Designing a minibinder against Helicobacter anatolicus LptE

The target was the LPS assembly lipoprotein LptE from Helicobacter anatolicus.

Target sequence: MKKFFLALTLFFMGCGYYPISHYSKKSLGDLVYVDLRINLSNTESSVELKDILNKAIVARFQRRLAEKDQADSIINLFLRTASDTSIATDTNGFTTFYRVNVEIVFNYENRFGKKGEFANAAYSDYAVSLEDPLITYSNRLEAIKEASIQCIDKFLAQMAYEGR

Starting binder sequence: VKKKKKKKKARERMREYMKEFRKELRERVRERAGGDDDDPESKKKLYHQVFFEMLEEFYEEYYRRQ

Here is the predicted structure of the unmutated complex.
């Protein structure tokens, strides 16, 4: 009983020593083309939001990003929601911290013609500046970037599982 | 000395501006509530909606004027 349980534990520990990006290459290939779409009903500034999401994409894919004609897989990244929830207020009833919840839908097609879709959600918290609304605006964009990175990491983990 | 006094005046001015920002926020929320007393949950949702609208307005006014 105890020796069997210990051997099972060692088996599971051996599965975790490769980076997730390595295992995702078996399903997506070395190079990927990423197409970003933003479809929010709100009239947010799409330029700044698109810029921060592109930074999240670059942060996780780096040199794997390629033009469509060079890529082994195509990924459509669709920002579905970026919604804010108050998580702290001061004694006057003003919010002092928000949580931004991000949901991203990933559609992929690999070089073998296999297609799939994953929806991933994540959050990040940011402070409301007591002195400057521009700081709050920048904090929110950084929080969206951080949450988007988490969504991409979840997608890469899902793709690593697919490539087993 | 002059630089320190100027910096202190600038910080005080920004704090007064944030007070006016928050005052305007409450005024806009009150106006959009339509005069009817809605439930507290509806007023909270409206507060956040107006907050982000005002934040976007401030960003656009500041960066377009630069």
């Amino acid at each position: 009983m105890k020796k069997f349980f210990l051997a099972l534990t060692l088996f599971f520990m051996g599965c975790g020593y490769y980076p997730i990006s390595h295992y995702s290459k078996k399903s997506l290939g070395d190079l990927v083309y990423v197409d970003l779409r933003i479809n929010l009903s709100n009239t947010e500034s799409s330029v700044e939001l698109k810029d921060i999401l592109n930074k999240a994409i670059v942060a996780r894919f780096q040199r794997r990003l390629a033009e469509k004609d060079q890529a082994d897989s195509i990924i459509n990244l669709f920002l579905r929601t970026a919604s804010d929830t108050s998580i702290a207020t001061d004694t006057n009833g003003f919010t002092t911290f928000y949580r931004v919840n991000v949901e991203i839908v990933f559609n992929y097609e690999n070089r073998f013609g296999k297609k799939g879709e994953f929806a991933n959600a994540a959050y990040s918290d940011y402070a409301v500046s007591l002195e400057d609304p521009l700081i709050t605006y920048s904090n929110r964009l950084e929080a969206i970037k951080e949450a988007s990175i988490q969504c991409i990491d979840k997608f890469l983990a899902q793709m690593a599982y697919e490539g087993r | 000395v002059k630089k320190k006094k100027k910096k202190k005046k600038a910080r005080e001015r920004m704090r007064e501006y944030m007070k006016e920002f928050r005052k305007e926020l409450r005024e806009r929320v009150r106006e959009r509530a339509g005069g009817d007393d809605d439930d507290p949950e509806s007023k909270k949702k409206l507060y956040h909606q107006v907050f982000f609208e005002m934040l976007e307005e401030f960003y656009e006014e500041y960066y377009r004027r630069q």

All structures were computer models, and the effects on binding were predicted from them rather than measured.

Trial 1. F21V+Y47E was predicted to impair binding severely relative to the starting design, which remained the incumbent. Binder F21 had rested against target P133, while binder Y47 had packed against target F94 and hydrogen-bonded to the backbone of target T95. The variant could not be placed reliably on LptE. Replacing these aromatic rings with a small side chain and a charged one probably removed useful nonpolar packing.

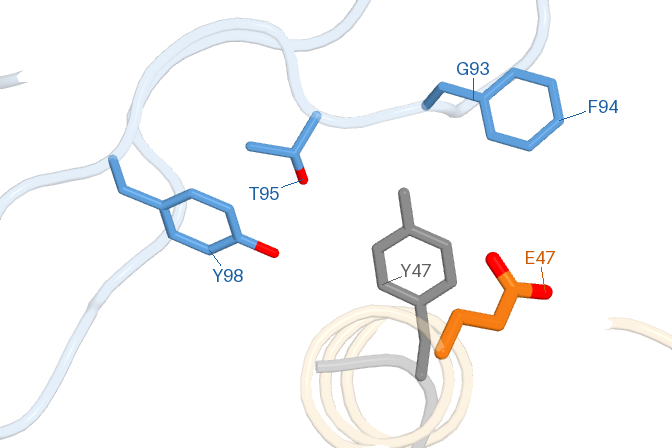
Y47E, laid onto the earlier design's pose near target F94, T95 and Y98, with the old side chain gray, the new one orange and target residues blue. Dashes in these pictures mark polar contacts in a single prediction; the text goes by what most predictions agree on, which may be fewer bonds.

Trial 2. Y47F+F52V gave a far poorer predicted binder, with no dependable binding geometry. Phenylalanine kept the ring at binder position 47 but lacked the hydroxyl for bonding to the target's T95 backbone. Valine was probably too short to replace binder F52 against target D84, Y98 and R140. Either loss could have been responsible.

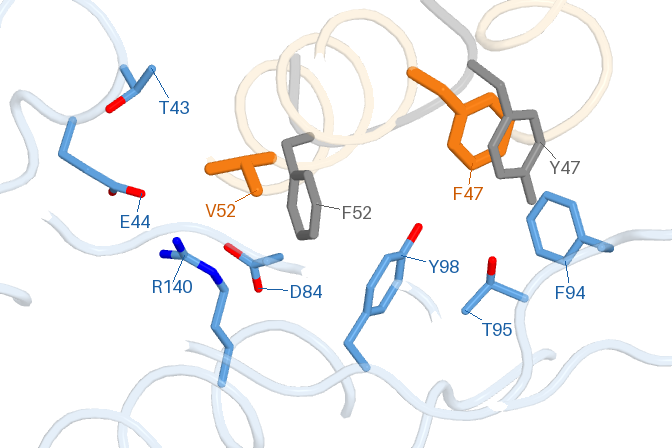
Y47F+F52V beside target D84, F94, T95, Y98 and R140.

Trial 3. R22H+Y47Q+L55M was predicted to impair binding greatly. Binder R22 had formed a salt bridge with target D90 and joined binder Y47 against target F94. Binder L55 had nestled among target P133, T136 and Y137. The new contacts were uncertain, but histidine, shorter than arginine and mostly neutral, seemed unlikely to sustain the salt bridge.

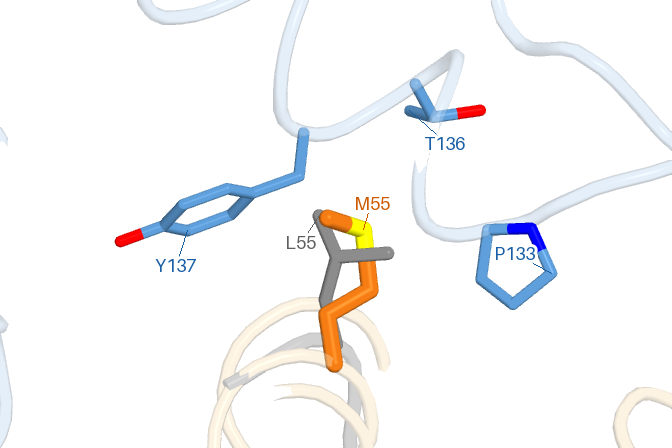
L55M among target P133, T136 and Y137.

Trial 4. R22Q+Y47E made a much poorer predicted binder, whose position on the target was unresolved. Glutamine removed the positive charge facing target D90, and glutamate replaced the ring against target F94. A more negative, less aromatic surface plausibly suited this target loop badly.

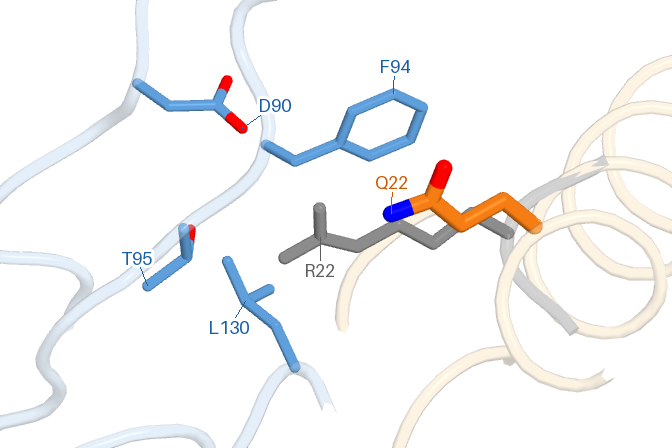
R22Q near target D90, F94, T95 and L130.

Trial 5. R15K+H48K+Y63E was predicted to impair binding sharply, and no trustworthy complex emerged. Binder R15 had paired with target E131, binder H48 had hydrogen-bonded to target Y98, and binder Y63 had touched target L134. R15K conserved charge, so the other two mutations were the likelier culprits, although neither was tested alone.

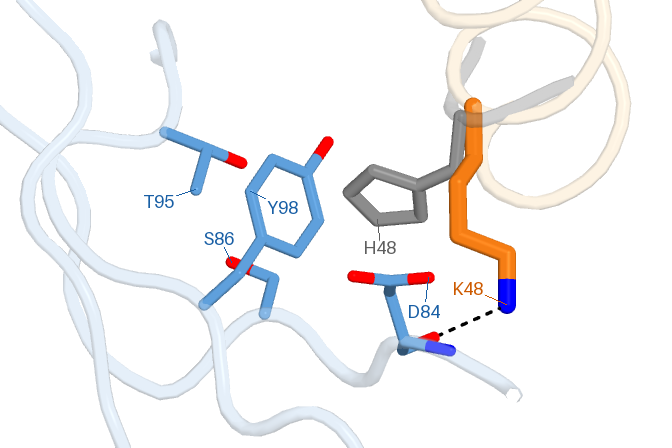
H48K alongside target D84, S86, T95 and Y98.

Trial 6. M14R+V29T was predicted to improve binding, and this variant became the incumbent. In the binder's first helix, M14 had lain against target D132; R14 instead packed against target E131 and formed a salt bridge with it. Binder position 29 made no lasting target contact before or after. Matching the charge of this acidic loop was a plausible explanation, though the mutations were not separated.

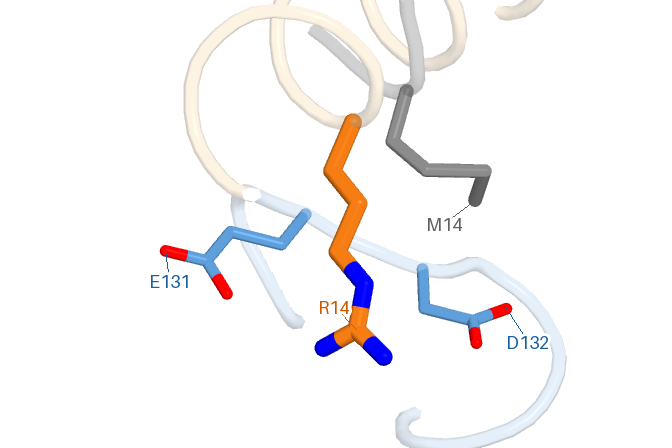
M14R next to target E131 and D132.

Trial 7. Y17L+F52N produced a far poorer predicted binder than the new incumbent and could not be positioned with confidence. Binder Y17 had lacked a consistent target contact, whereas binder F52 had lain against target D84, Y98 and R140. As in trial 2, suspicion fell on losing the large ring at position 52, here to a small polar amide.

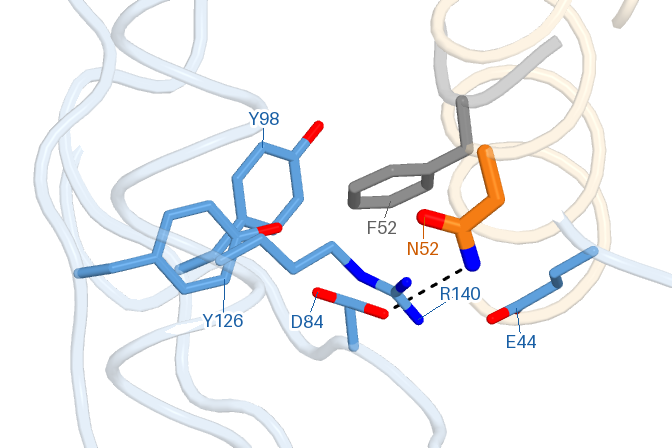
F52N with target D84, Y98, Y126 and R140.

Trial 8. R26V+Y47A+F51L was predicted to impair binding heavily, leaving the docking uncertain. Binder R26 and Y47 had both contacted target F94 and hydrogen-bonded to the target backbone, at N92 and T95 respectively. Valine and alanine side chains offered no such bonds. Leucine may also have filled less of the space that binder F51 had occupied against target Y98, V128 and T136.

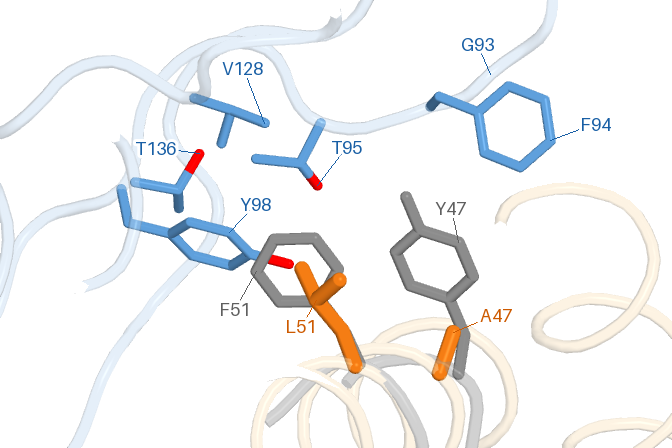
Y47A+F51L near target F94, T95, Y98, V128 and T136.

Trial 9. With H48V+E56N, the design was a much poorer predicted binder and had no reliable placement. Valine lacked a polar group to replace the hydrogen bond from binder H48 to target Y98. Asparagine shortened binder E56, which had touched target S45. Both changes may have loosened the second helix's hold.

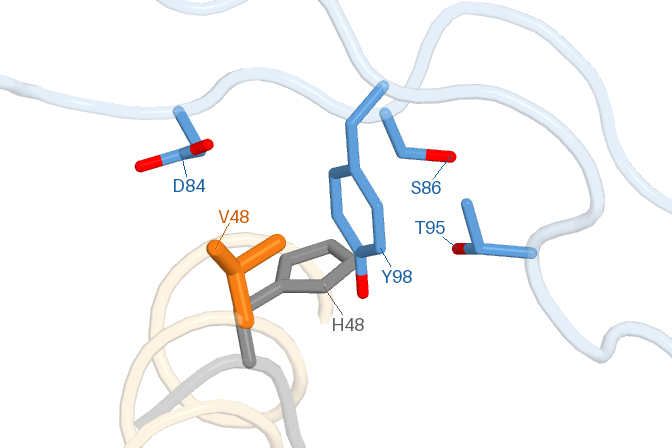
H48V beside target D84, S86, T95 and Y98.

Trial 10. R11N+R26H was predicted to impair binding. Binder position 11 only grazed target E131 in either form. Binder H26 still packed against target F94 but lost the arginine's hydrogen bond to the target's N92 backbone. This suggested that packing was only part of what R26 contributed.

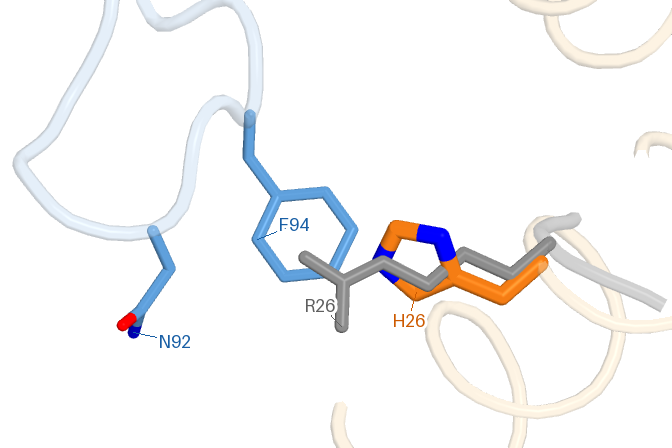
R26H next to target N92 and F94.

Trial 11. K8R+H48D+Y63K yielded a better predicted binder, and all three mutations were carried forward. Binder Y63 had no stable target contact in the incumbent, but K63 formed a salt bridge with target E48. Binder D48 preserved both the packing and the hydrogen bond with target Y98, while binder position 8 stayed unengaged. Elsewhere, binder R15 and Y47 gained packing against target E131 and T95, respectively. Adding a charge pair while keeping the Y98 bond may have accounted for the gain.

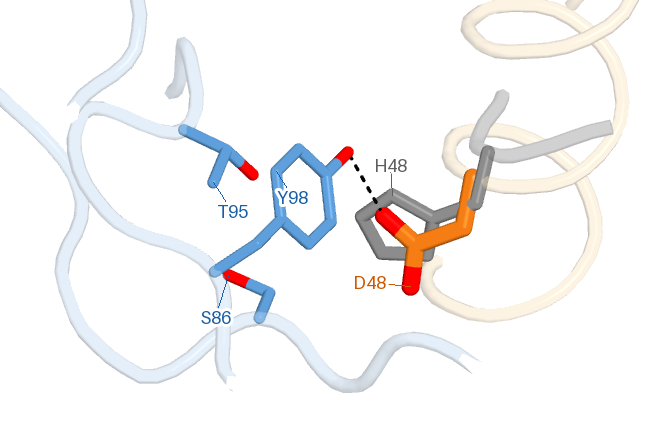
H48D alongside target S86, T95 and Y98.

Trial 12. Y17M+E60I left predicted binding essentially unchanged, so the incumbent stayed. Binder Y17 by now touched target P133, and M17 reached target D132 as well. Binder I60 contacted target E44, as E60 had. Meanwhile, binder R14 and R15 lost packing against target D132 and E131, perhaps offsetting any benefit.

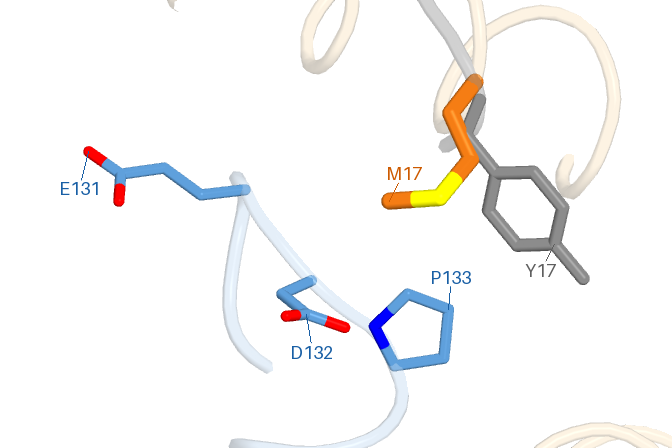
Y17M near target E131, D132 and P133.

Trial 13. Y17M+D38A+L46A was predicted to improve binding and gave the next incumbent. Binder M17 kept the contact with target P133. Binder positions 38, in the loop, and 46, in the second helix, had no persistent target contacts before or after. Binder L25 and E56 gained packing against target F94 and E44, but binder R14 lost its packing against target D132, and binder R15 its packing and salt bridge with target E131. These mixed changes did not clearly explain the improvement.

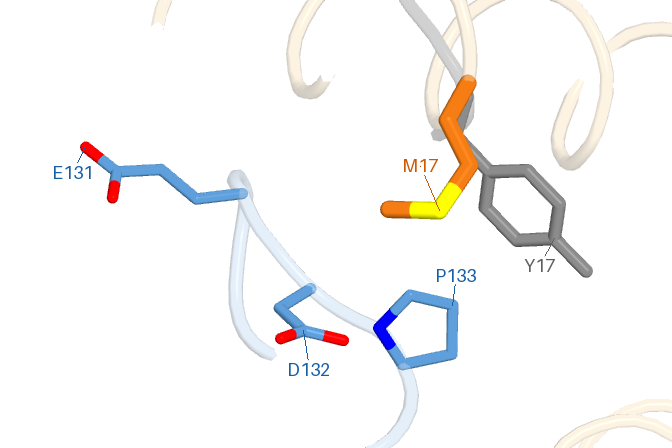
Y17M beside target E131, D132 and P133.

Trial 14. M18N+R22E+Y59F was a far poorer predicted binder. Binder M18 had spanned target L130 through P133; N18 contacted only target E131, though it hydrogen-bonded to that backbone. Binder E22 still touched target F94, but its reversed charge ended the salt bridge with target D90. Binder F59, lacking a hydroxyl, lost the hydrogen bond to target E48, and it no longer touched target L134. Binder M17 also left target P133. The losses probably added up.

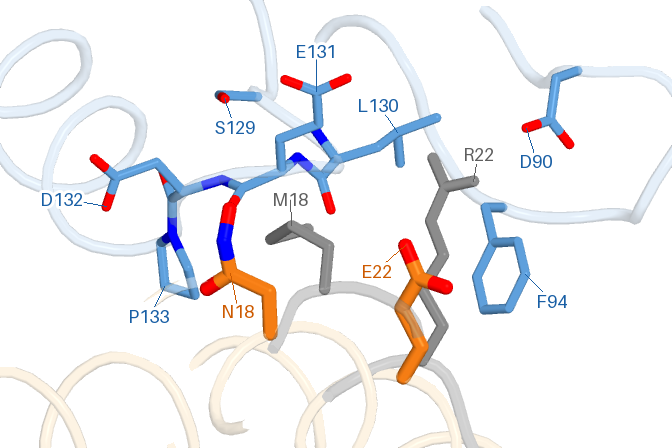
M18N+R22E with target D90, F94 and S129 through P133.

Trial 15. R26L+F51I was predicted to impair binding severely. Binder L26 touched target F94 without bonding to the target's N92 backbone, and binder I51 kept target Y98 but lost V128 and T136. Binder M17 and L25 also lost packing, and binder R22 its salt bridge. Binder K44 gained a hydrogen bond to target S86, but binder E60 approached the like-charged target E48. The shorter side chains apparently unsettled the wider interface.

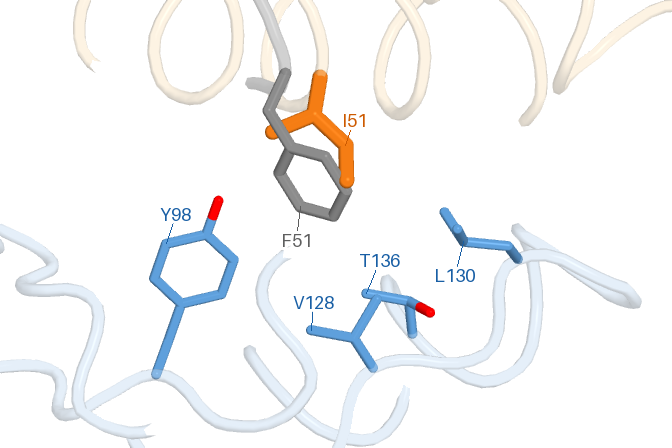
F51I among target Y98, V128, L130 and T136.

Trial 16. R14Q+F21W made little difference to predicted binding and was not kept. Binder R14 by now only brushed target E131, whereas Q14 packed against it and hydrogen-bonded to its backbone. Binder W21 met target P133 as F21 had, suggesting room for a larger ring. Loss of the salt bridge between binder R22 and target D90 may have cancelled any gain.

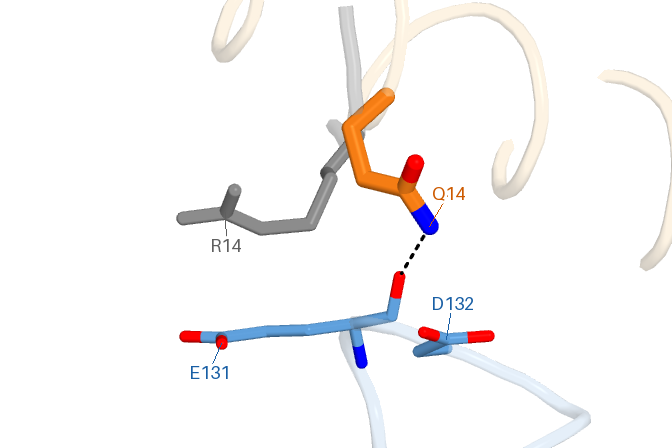
R14Q next to target E131 and D132.

Trial 17. F52W+L55D resulted in a much poorer predicted binder, with no credible docked arrangement. Aspartate put a charge where binder L55 had packed against target P133, T136 and Y137, a site where shedding its water would probably be costly. Tryptophan may also have crowded the place of binder F52 beside target Y98 and R140.

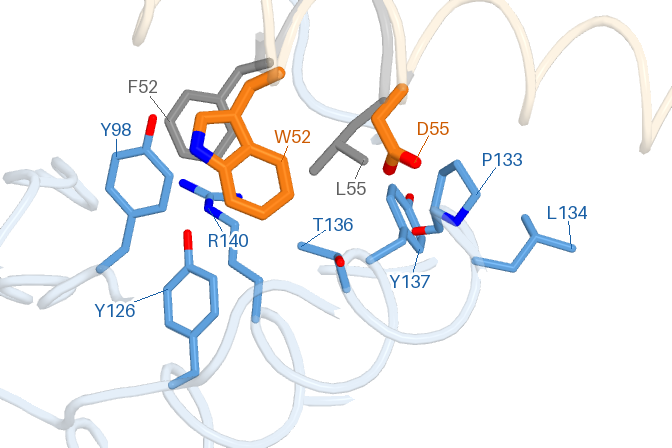
F52W+L55D, laid onto the earlier design's pose near target Y98, P133, T136, Y137 and R140.

The best design overall came from trial 13 and carried K8R+M14R+Y17M+V29T+D38A+L46A+H48D+Y63K. It was a far better predicted binder than the start, with a confidently modelled interface.

Final binder sequence: VKKKKKKRKARERRREMMKEFRKELRERTRERAGGDDADPESKKKAYDQVFFEMLEEFYEEYKRRQ

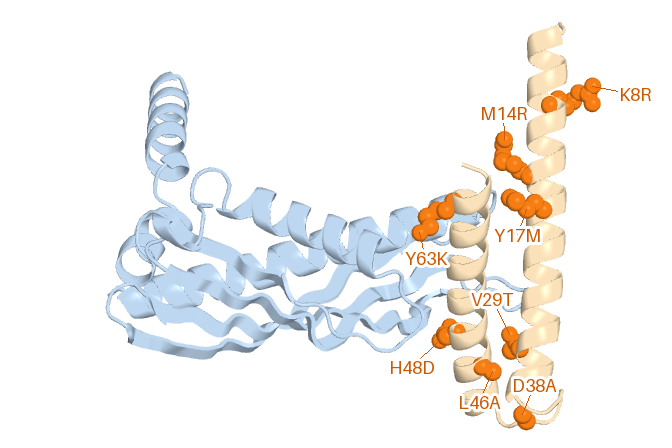
The final complex, with the target pale blue, the binder pale orange and side chains that differ from the start shown as orange spheres.

The predictions favored a broad nonpolar face spread over both binder helices. Binder M17, M18, F21, L55, F58 and Y62 covered the target's P133 and L134 region, while the rings of binder F51 and F52 met target Y98 and its surroundings. Around target F94, the preferred binder residues combined packing with polar bonds: Y47 and R26 to the loop's backbone, and R22 to target D90.

Elsewhere, the models favored a hydrogen-bonding aspartate or histidine at binder position 48 for target Y98, and the hydroxyl of binder Y59 and positive charge of binder K63 for target E48. Binder positions 14 and 17 appeared more permissive. The changes to avoid were those seen in poorer predicted binders: shrinking the binder's aromatics at 47, 51 or 52, shortening R26, reversing the charge of R22, or making M18 or L55 polar. Because every trial combined mutations, each single-position preference remained an inference.